The target is a bacteriocin immunity protein from Enterobacterales.

Target sequence: MSREELVNYLEYLINKYVPSEKKEVFSSRLSKDDIPVKDILSDFNELAVDSIEDADGALIRDIYFHFC

Starting nanobody, numbered sequentially: QVQLVESGGGSVQAGGSLRLSCAASGTISSIFEYGWFRQAPGKEREGVAALDLKYGRTYYADSVKGRFTVSLDNAKNTVYLQMNSLKPEDTALYYCAAVDKSRKKYMMEGNVSYWGQGTQVTVSA

The predicted pose of the binder on its target:
Amino acid sequence: MSREELVNYLEYLINKYVPSEKKEVFSSRLSKDDIPVKDILSDFNELAVDSIEDADGALIRDIYFHFC
Amino acid sequence: QVQLVESGGGSVQAGGSLRLSCAASGTISSIFEYGWFRQAPGKEREGVAALDLKYGRTYYADSVKGRFTVSLDNAKNTVYLQMNSLKPEDTALYYCAAVDKSRKKYMMEGNVSYWGQGTQVTVSA
């Protein structure tokens, strides 16, 4: 999984599930040289997990097992 | 309340195979997902494999894809990790993990509801 693919997937998840007032906090970490994937997914999980669609849950697990 | 008990660890030469078992007991009908994690000396614990019980999907770390297979025997309530083509870098303490439906979360280390005690796997060059 390339950095560009990772960023695109994380942006998709943030835009779909993170409340508007918190999107910038999540998105700002995507421009770091060393993207803190584990921290982003942990924060995401605390905030948005209750209504995640099946395909998006599979995507989250793929990201997690690749980078964490 | 769920208990997970791992077994099947041991020492093996590189290229060999081992099968880890994880016997689940208690209120296991509430389990949403099973997984395997490992921790090598001096390293953080990392995810190895997971099995989603609702959809039957499996997930693997890139380092083990094609070599390891996670599965469940429903009759025995036992989760397996079949490890083939073992390498010295697979040496670690392996943990069985389960996520309870009440957590409403996916398999990630911080979301694990129940951990086993761990079983040691040592792969010699």

All structures and binding outcomes here are computed by a model rather than measured.

The first mutant is p.Tyr59Gln, in the binder's CDR2, where the tyrosine rests against the target's Ala58, Arg61, Asp62 and Phe65. All told, this variant is predicted to bind about as well as the starting design, which remains the incumbent. Glutamine loses Ala58 but hydrogen-bonds to the target's Asp62, perhaps offsetting the missing ring.

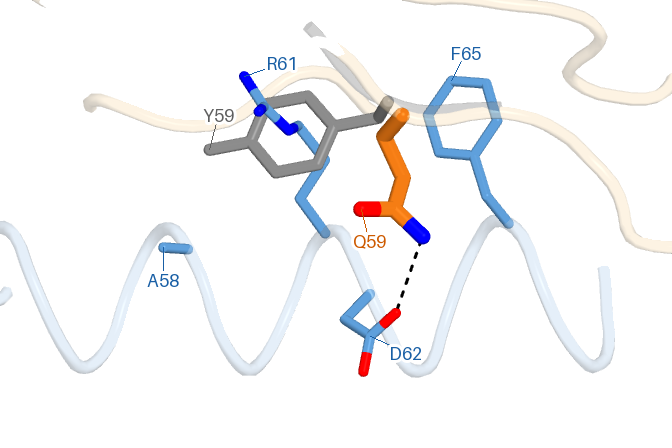
Close-up of p.Tyr59Gln, with the old side chain gray, the new one orange and the target's Ala58, Arg61, Asp62 and Phe65 blue. Each close-up shows one of several predicted models, with close polar atoms joined by dashes; some don't hold up in repeat predictions, and the text doesn't count them.

In CDR1, p.Phe32Val replaces a ring that only grazes the target's Arg61. With it in place, the binder outperforms the incumbent in the prediction, and the mutation is kept. Valine makes no lasting contact with the target, so the contacts do not explain the gain.

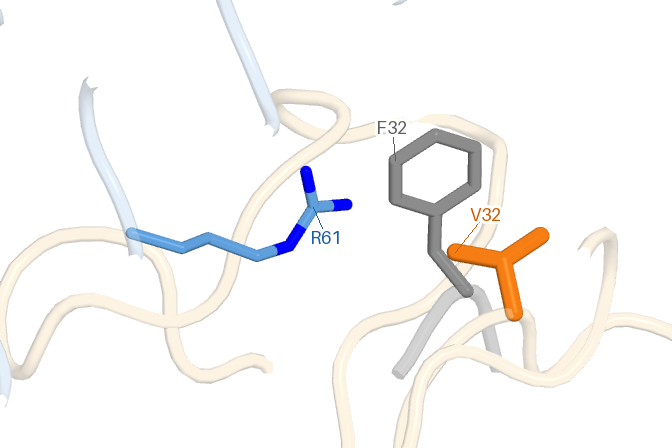
The p.Phe32Val site beside the target's Arg61.

Two CDR3 mutations arrive together in p.Arg103Lys + p.Gly110Glu. The arginine has no stable target contact, and the glycine just brushes the target's Asn45. The model suggests that the pair leaves affinity higher than before, and both are carried forward. Lys103 makes no stable contact either, while Glu110 lies against the target's Ser42 and hydrogen-bonds to it and to Asn45. These bonds are a plausible cause, but neither mutation is tested alone.

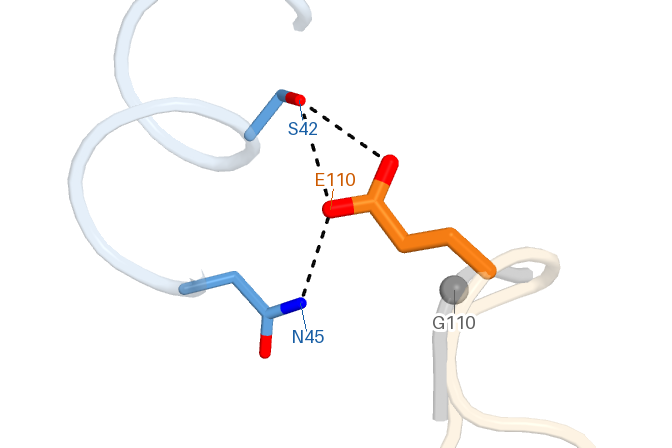
Close-up of p.Gly110Glu with the target's Ser42 and Asn45.

The mutant p.Tyr59Trp returns to the binder tyrosine that covers the target's Ala58, Arg61, Asp62 and Phe65. Predicted binding is better than that of the incumbent, which this mutant replaces. Tryptophan keeps that packing and adds hydrogen bonds to the target's Asp62 and the backbone of Ala58. It seems to combine broad coverage of the helix with polar bonding.

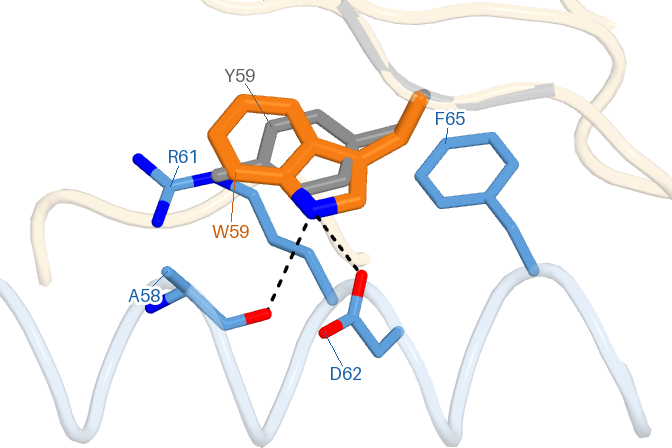
The p.Tyr59Trp site against the target's Ala58, Arg61, Asp62 and Phe65.

In CDR3, p.Tyr106Gln removes a ring that sits against the target's Ile52, Ile60 and Arg61 and hydrogen-bonds to Asn45. Computed binding goes down sharply. Glutamine touches the target's Gly57, Ile60 and Arg61 but loses Ile52 and the Asn45 bond. A slim polar chain probably fills this partly hydrophobic site poorly.

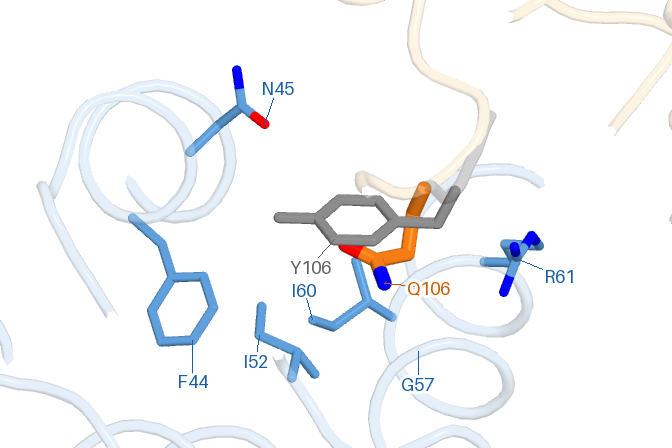
Close-up of p.Tyr106Gln among the target's Asn45, Ile52, Gly57, Ile60 and Arg61.

The double mutant p.Trp59Asp + p.Met108Trp alters the tryptophan spanning the target's Ala58, Arg61, Asp62 and Phe65, and a CDR3 methionine nestled against Leu41, Asn45 and Tyr64. If both are introduced, binding is expected to weaken greatly. Asp59 forms a salt bridge with the target's Arg61 but sits near the like charge of the target's Asp62. Trp108 shifts toward Arg61, Tyr64 and Phe65, and the binder's Met107 takes over its former contacts. Either repulsion or rearrangement could be responsible.

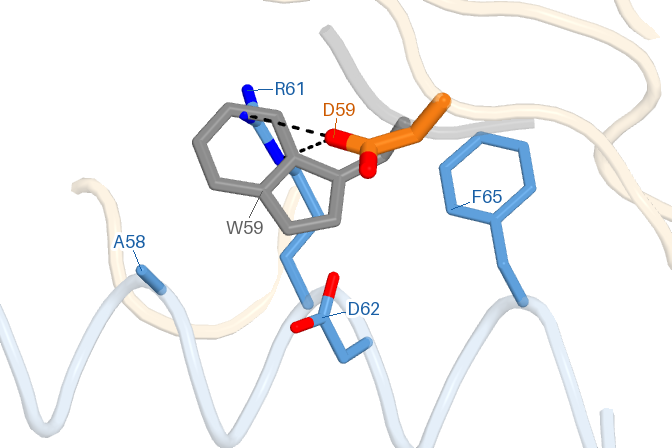
The p.Trp59Asp site with the target's Ala58, Arg61, Asp62 and Phe65.

With p.Asn111His, the binder gives up a CDR3 asparagine that hydrogen-bonds to the target's Asn45. Overall, the variant is predicted to bind much more weakly. The model cannot place it reliably, so its contacts are unknown. The bulkier ring may not fit where the small amide does.

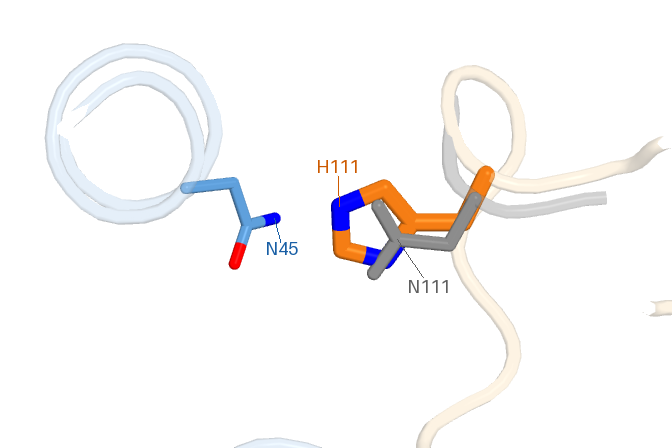
Close-up of p.Asn111His near the target's Asn45.

Next, p.Met108Ile changes only the methionine lying against the target's Leu41, Asn45 and Tyr64. The modelled binder underperforms the incumbent. Isoleucine retains Asn45 and Tyr64 but loses Leu41, suggesting that a shorter, branched chain lacks the necessary reach.

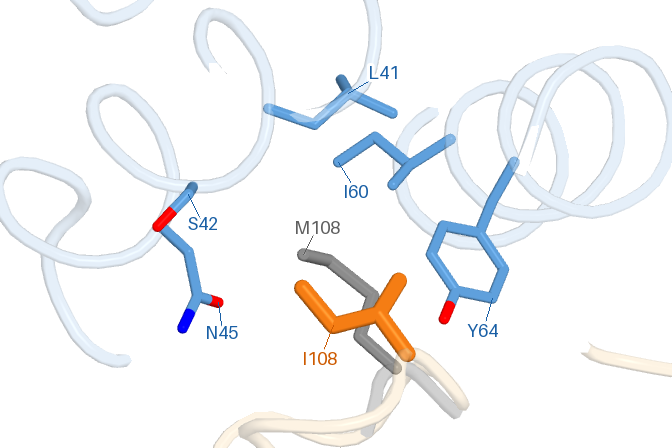
The p.Met108Ile site with the target's Leu41, Asn45 and Tyr64.

The mutant p.Met108Arg puts a charge in place of the same methionine, beside the target's Leu41, Asn45 and Tyr64. The model suggests that this leaves affinity far lower than before. No dependable binding mode emerges. Arginine has the length, but its charge is probably unwelcome against leucine and tyrosine.

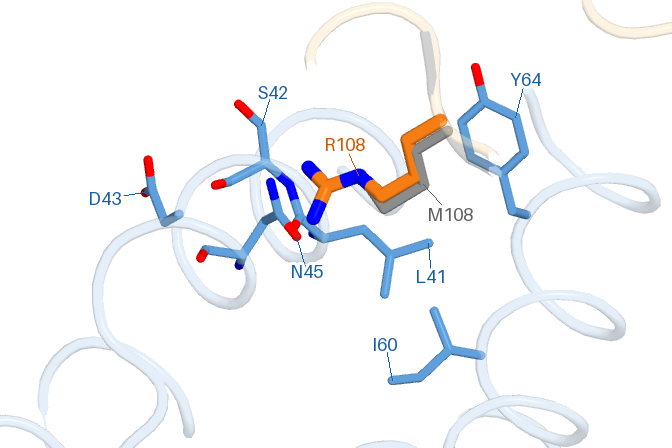
The p.Met108Arg variant overlaid on the incumbent's pose, with the target's Leu41, Asn45 and Tyr64.

In p.Tyr106Glu, an acid replaces the tyrosine that contacts the target's Asn45, Ile52, Ile60 and Arg61. Predicted binding is much worse than that of the incumbent. Like glutamine, glutamate touches the target's Gly57, Ile60 and Arg61 and loses Ile52 and Asn45. It forms no salt bridge with Arg61, so the charge apparently does nothing to make up for the ring.

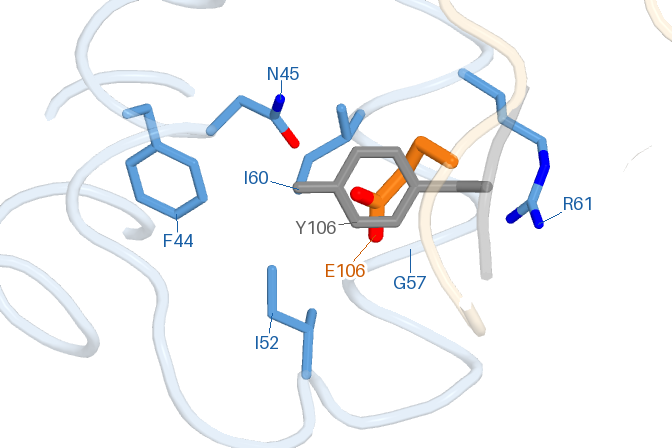
Close-up of p.Tyr106Glu among the target's Asn45, Ile52, Gly57, Ile60 and Arg61.

The mutant p.Tyr106Val offers a small hydrophobic residue to the same site, where tyrosine meets the target's Asn45, Ile52, Ile60 and Arg61. Modelled binding drops steeply. Valine reaches only Ile60, which suggests that hydrophobicity without size is not enough.

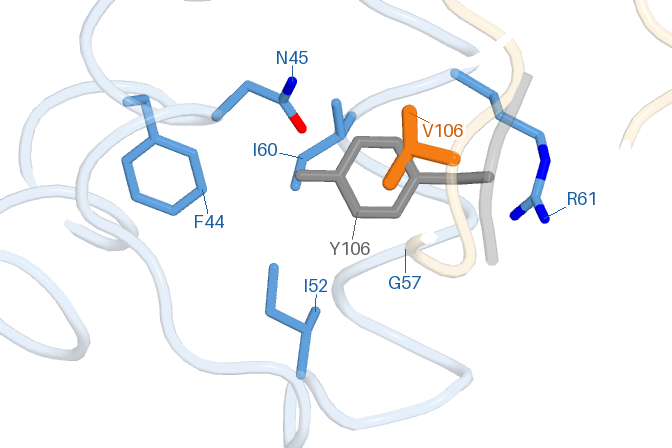
The p.Tyr106Val site with the target's Asn45, Ile52, Ile60 and Arg61.

In CDR3, p.Glu109Arg reverses the charge of a residue whose backbone hydrogen-bonds to the target's Tyr64. If it is introduced, binding is expected to weaken markedly. The backbone bond survives, so local contacts do not explain the result, although the binder's Arg57 loses its salt bridge to the target's Asp62. Glu109 pairs with the target's Lys38 in the starting design, so repulsion from that lysine is one possibility.

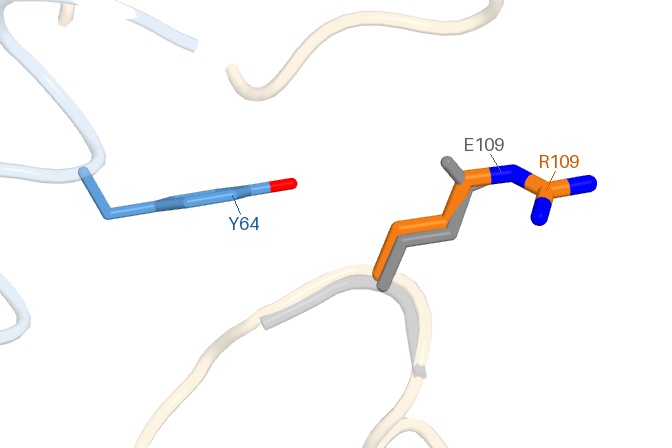
Close-up of p.Glu109Arg beside the target's Tyr64.

With p.Tyr106Phe, the binder keeps the ring that lies against the target's Ile52, Ile60 and Arg61 but drops the hydroxyl, its link to Asn45. On balance, the variant is predicted to bind more weakly. Phenylalanine preserves the packing and touches Asn45 without bonding to it. The setback is smaller than with glutamine, glutamate or valine, implying that the ring matters most and the hydroxyl adds to it.

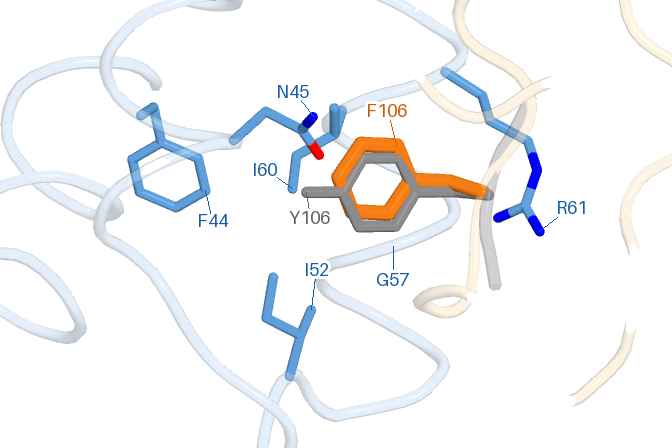
The p.Tyr106Phe site among the target's Asn45, Ile52, Ile60 and Arg61.

The mutant p.Tyr106Arg substitutes a long, basic chain for the tyrosine contacting the target's Asn45, Ile52, Ile60 and Arg61. With it in place, the modelled binder falls far behind the incumbent. The model settles on no trustworthy arrangement of the complex. A positive charge is probably ill suited to a site lined by isoleucines and another arginine.

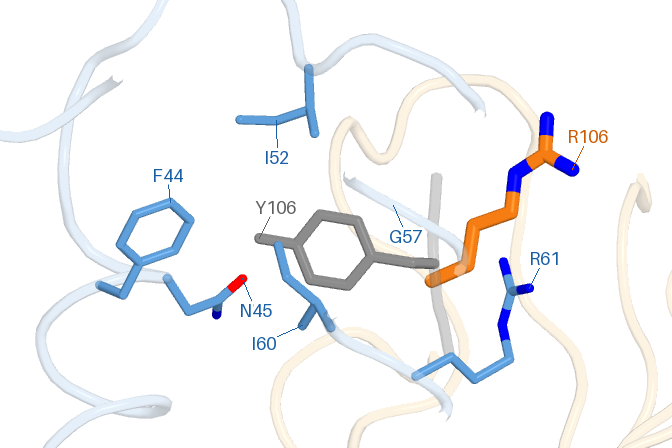
Close-up of p.Tyr106Arg with the target's Asn45, Ile52, Ile60 and Arg61.

Back in CDR2, p.Trp59Asn shrinks the side chain that covers the target's Ala58, Arg61, Asp62 and Phe65. The model puts affinity far lower than before. Asparagine hydrogen-bonds to the target's Arg61 and Asp62 and still touches Phe65, but loses Ala58. Since the longer glutamine earlier matched tyrosine, reach and coverage seem to count here alongside hydrogen bonding.

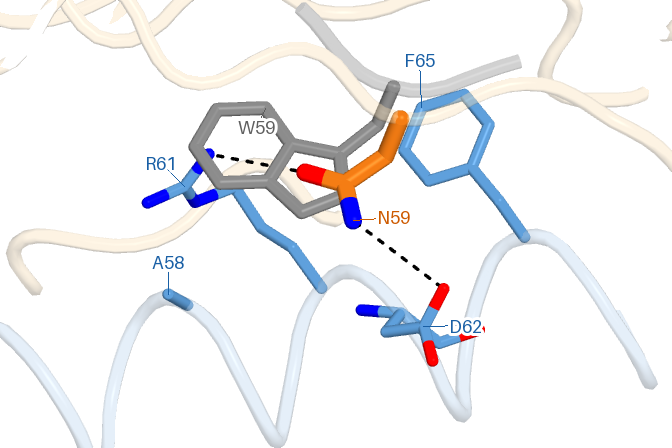
The p.Trp59Asn site against the target's Ala58, Arg61, Asp62 and Phe65.

Also in CDR2, p.Tyr55Leu replaces a tyrosine that leans on the target's Asp54 and hydrogen-bonds to it. Computed binding is better than that of the incumbent, and the mutation is kept. Leucine holds the contact without the bond. Elsewhere, the binder's Asp52 regains a salt bridge with the target's Arg61, while Tyr106 picks up the target's Gly57 and loses its Asn45 bond. The smaller residue may let the loops settle differently, though the cause is uncertain.

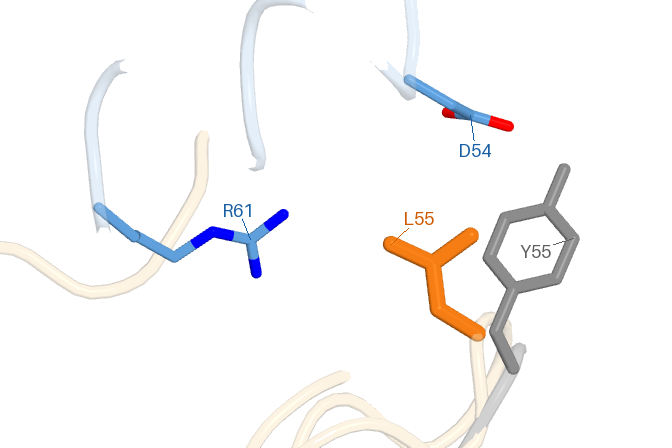
Close-up of p.Tyr55Leu with the target's Asp54 and Arg61.

In CDR3, p.Lys104Arg changes a lysine with no persistent target contact in the incumbent. Predicted binding goes down. Arginine hydrogen-bonds to the backbone of the target's Asn45, but the backbone bond between the binder's framework Gly47 and the target's Cys68 disappears. The new contact may pull the binder slightly out of position.

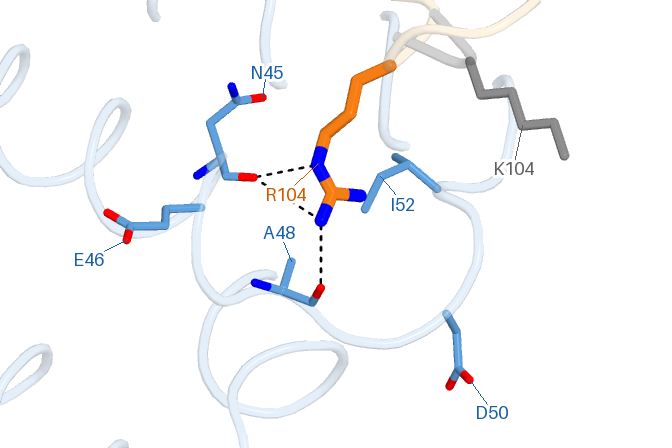
The p.Lys104Arg site near the target's Asn45, Glu46, Ala48, Asp50 and Ile52.

The best design overall carries p.Phe32Val + p.Tyr55Leu + p.Tyr59Trp + p.Arg103Lys + p.Gly110Glu. It is predicted to bind far better than the starting nanobody, with a confidently modelled interface.

Final sequence: QVQLVESGGGSVQAGGSLRLSCAASGTISSIVEYGWFRQAPGKEREGVAALDLKLGRTWYADSVKGRFTVSLDNAKNTVYLQMNSLKPEDTALYYCAAVDKSKKKYMMEENVSYWGQGTQVTVSA

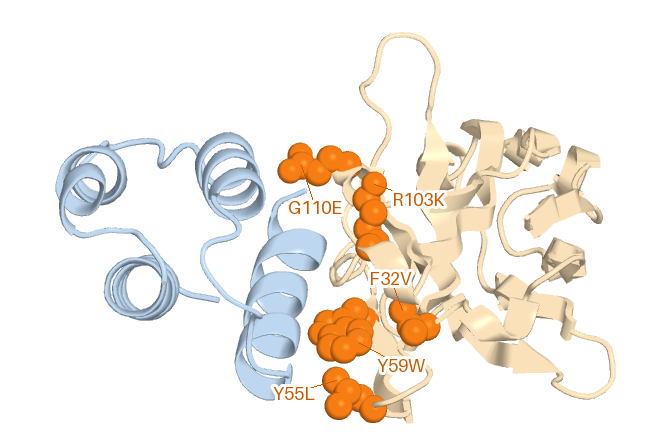
The whole final complex, with the target pale blue, the binder pale orange and side chains that differ from the start as orange spheres.

Against this target, the predictions favor large side chains at three binder positions. Position 59 does best with tryptophan, covering the target's helix at Ala58, Arg61, Asp62 and Phe65 while hydrogen-bonding to it. Position 106 needs an aromatic ring, preferably tyrosine, against the target's Ile52, Ile60 and Arg61. Position 108 prefers methionine, long and uncharged, reaching the target's Leu41 and Tyr64.

Around these, the predictions favor the binder's Asn111 facing the target's Asn45, and glutamate at 109. Glu110, bonded to the target's Ser42 and Asn45, also belongs to the best design, though it is only tested together with Lys103. The binder's Glu33 and Asp52 complement the target's Arg61, but neither is varied. At binder positions 32 and 55, valine and leucine do better than the original aromatics.

The changes to avoid, by these predictions, are short polar residues at 59, nonaromatic residues at 106, isoleucine at 108, histidine at 111, and arginine at 104, 106, 108 or 109.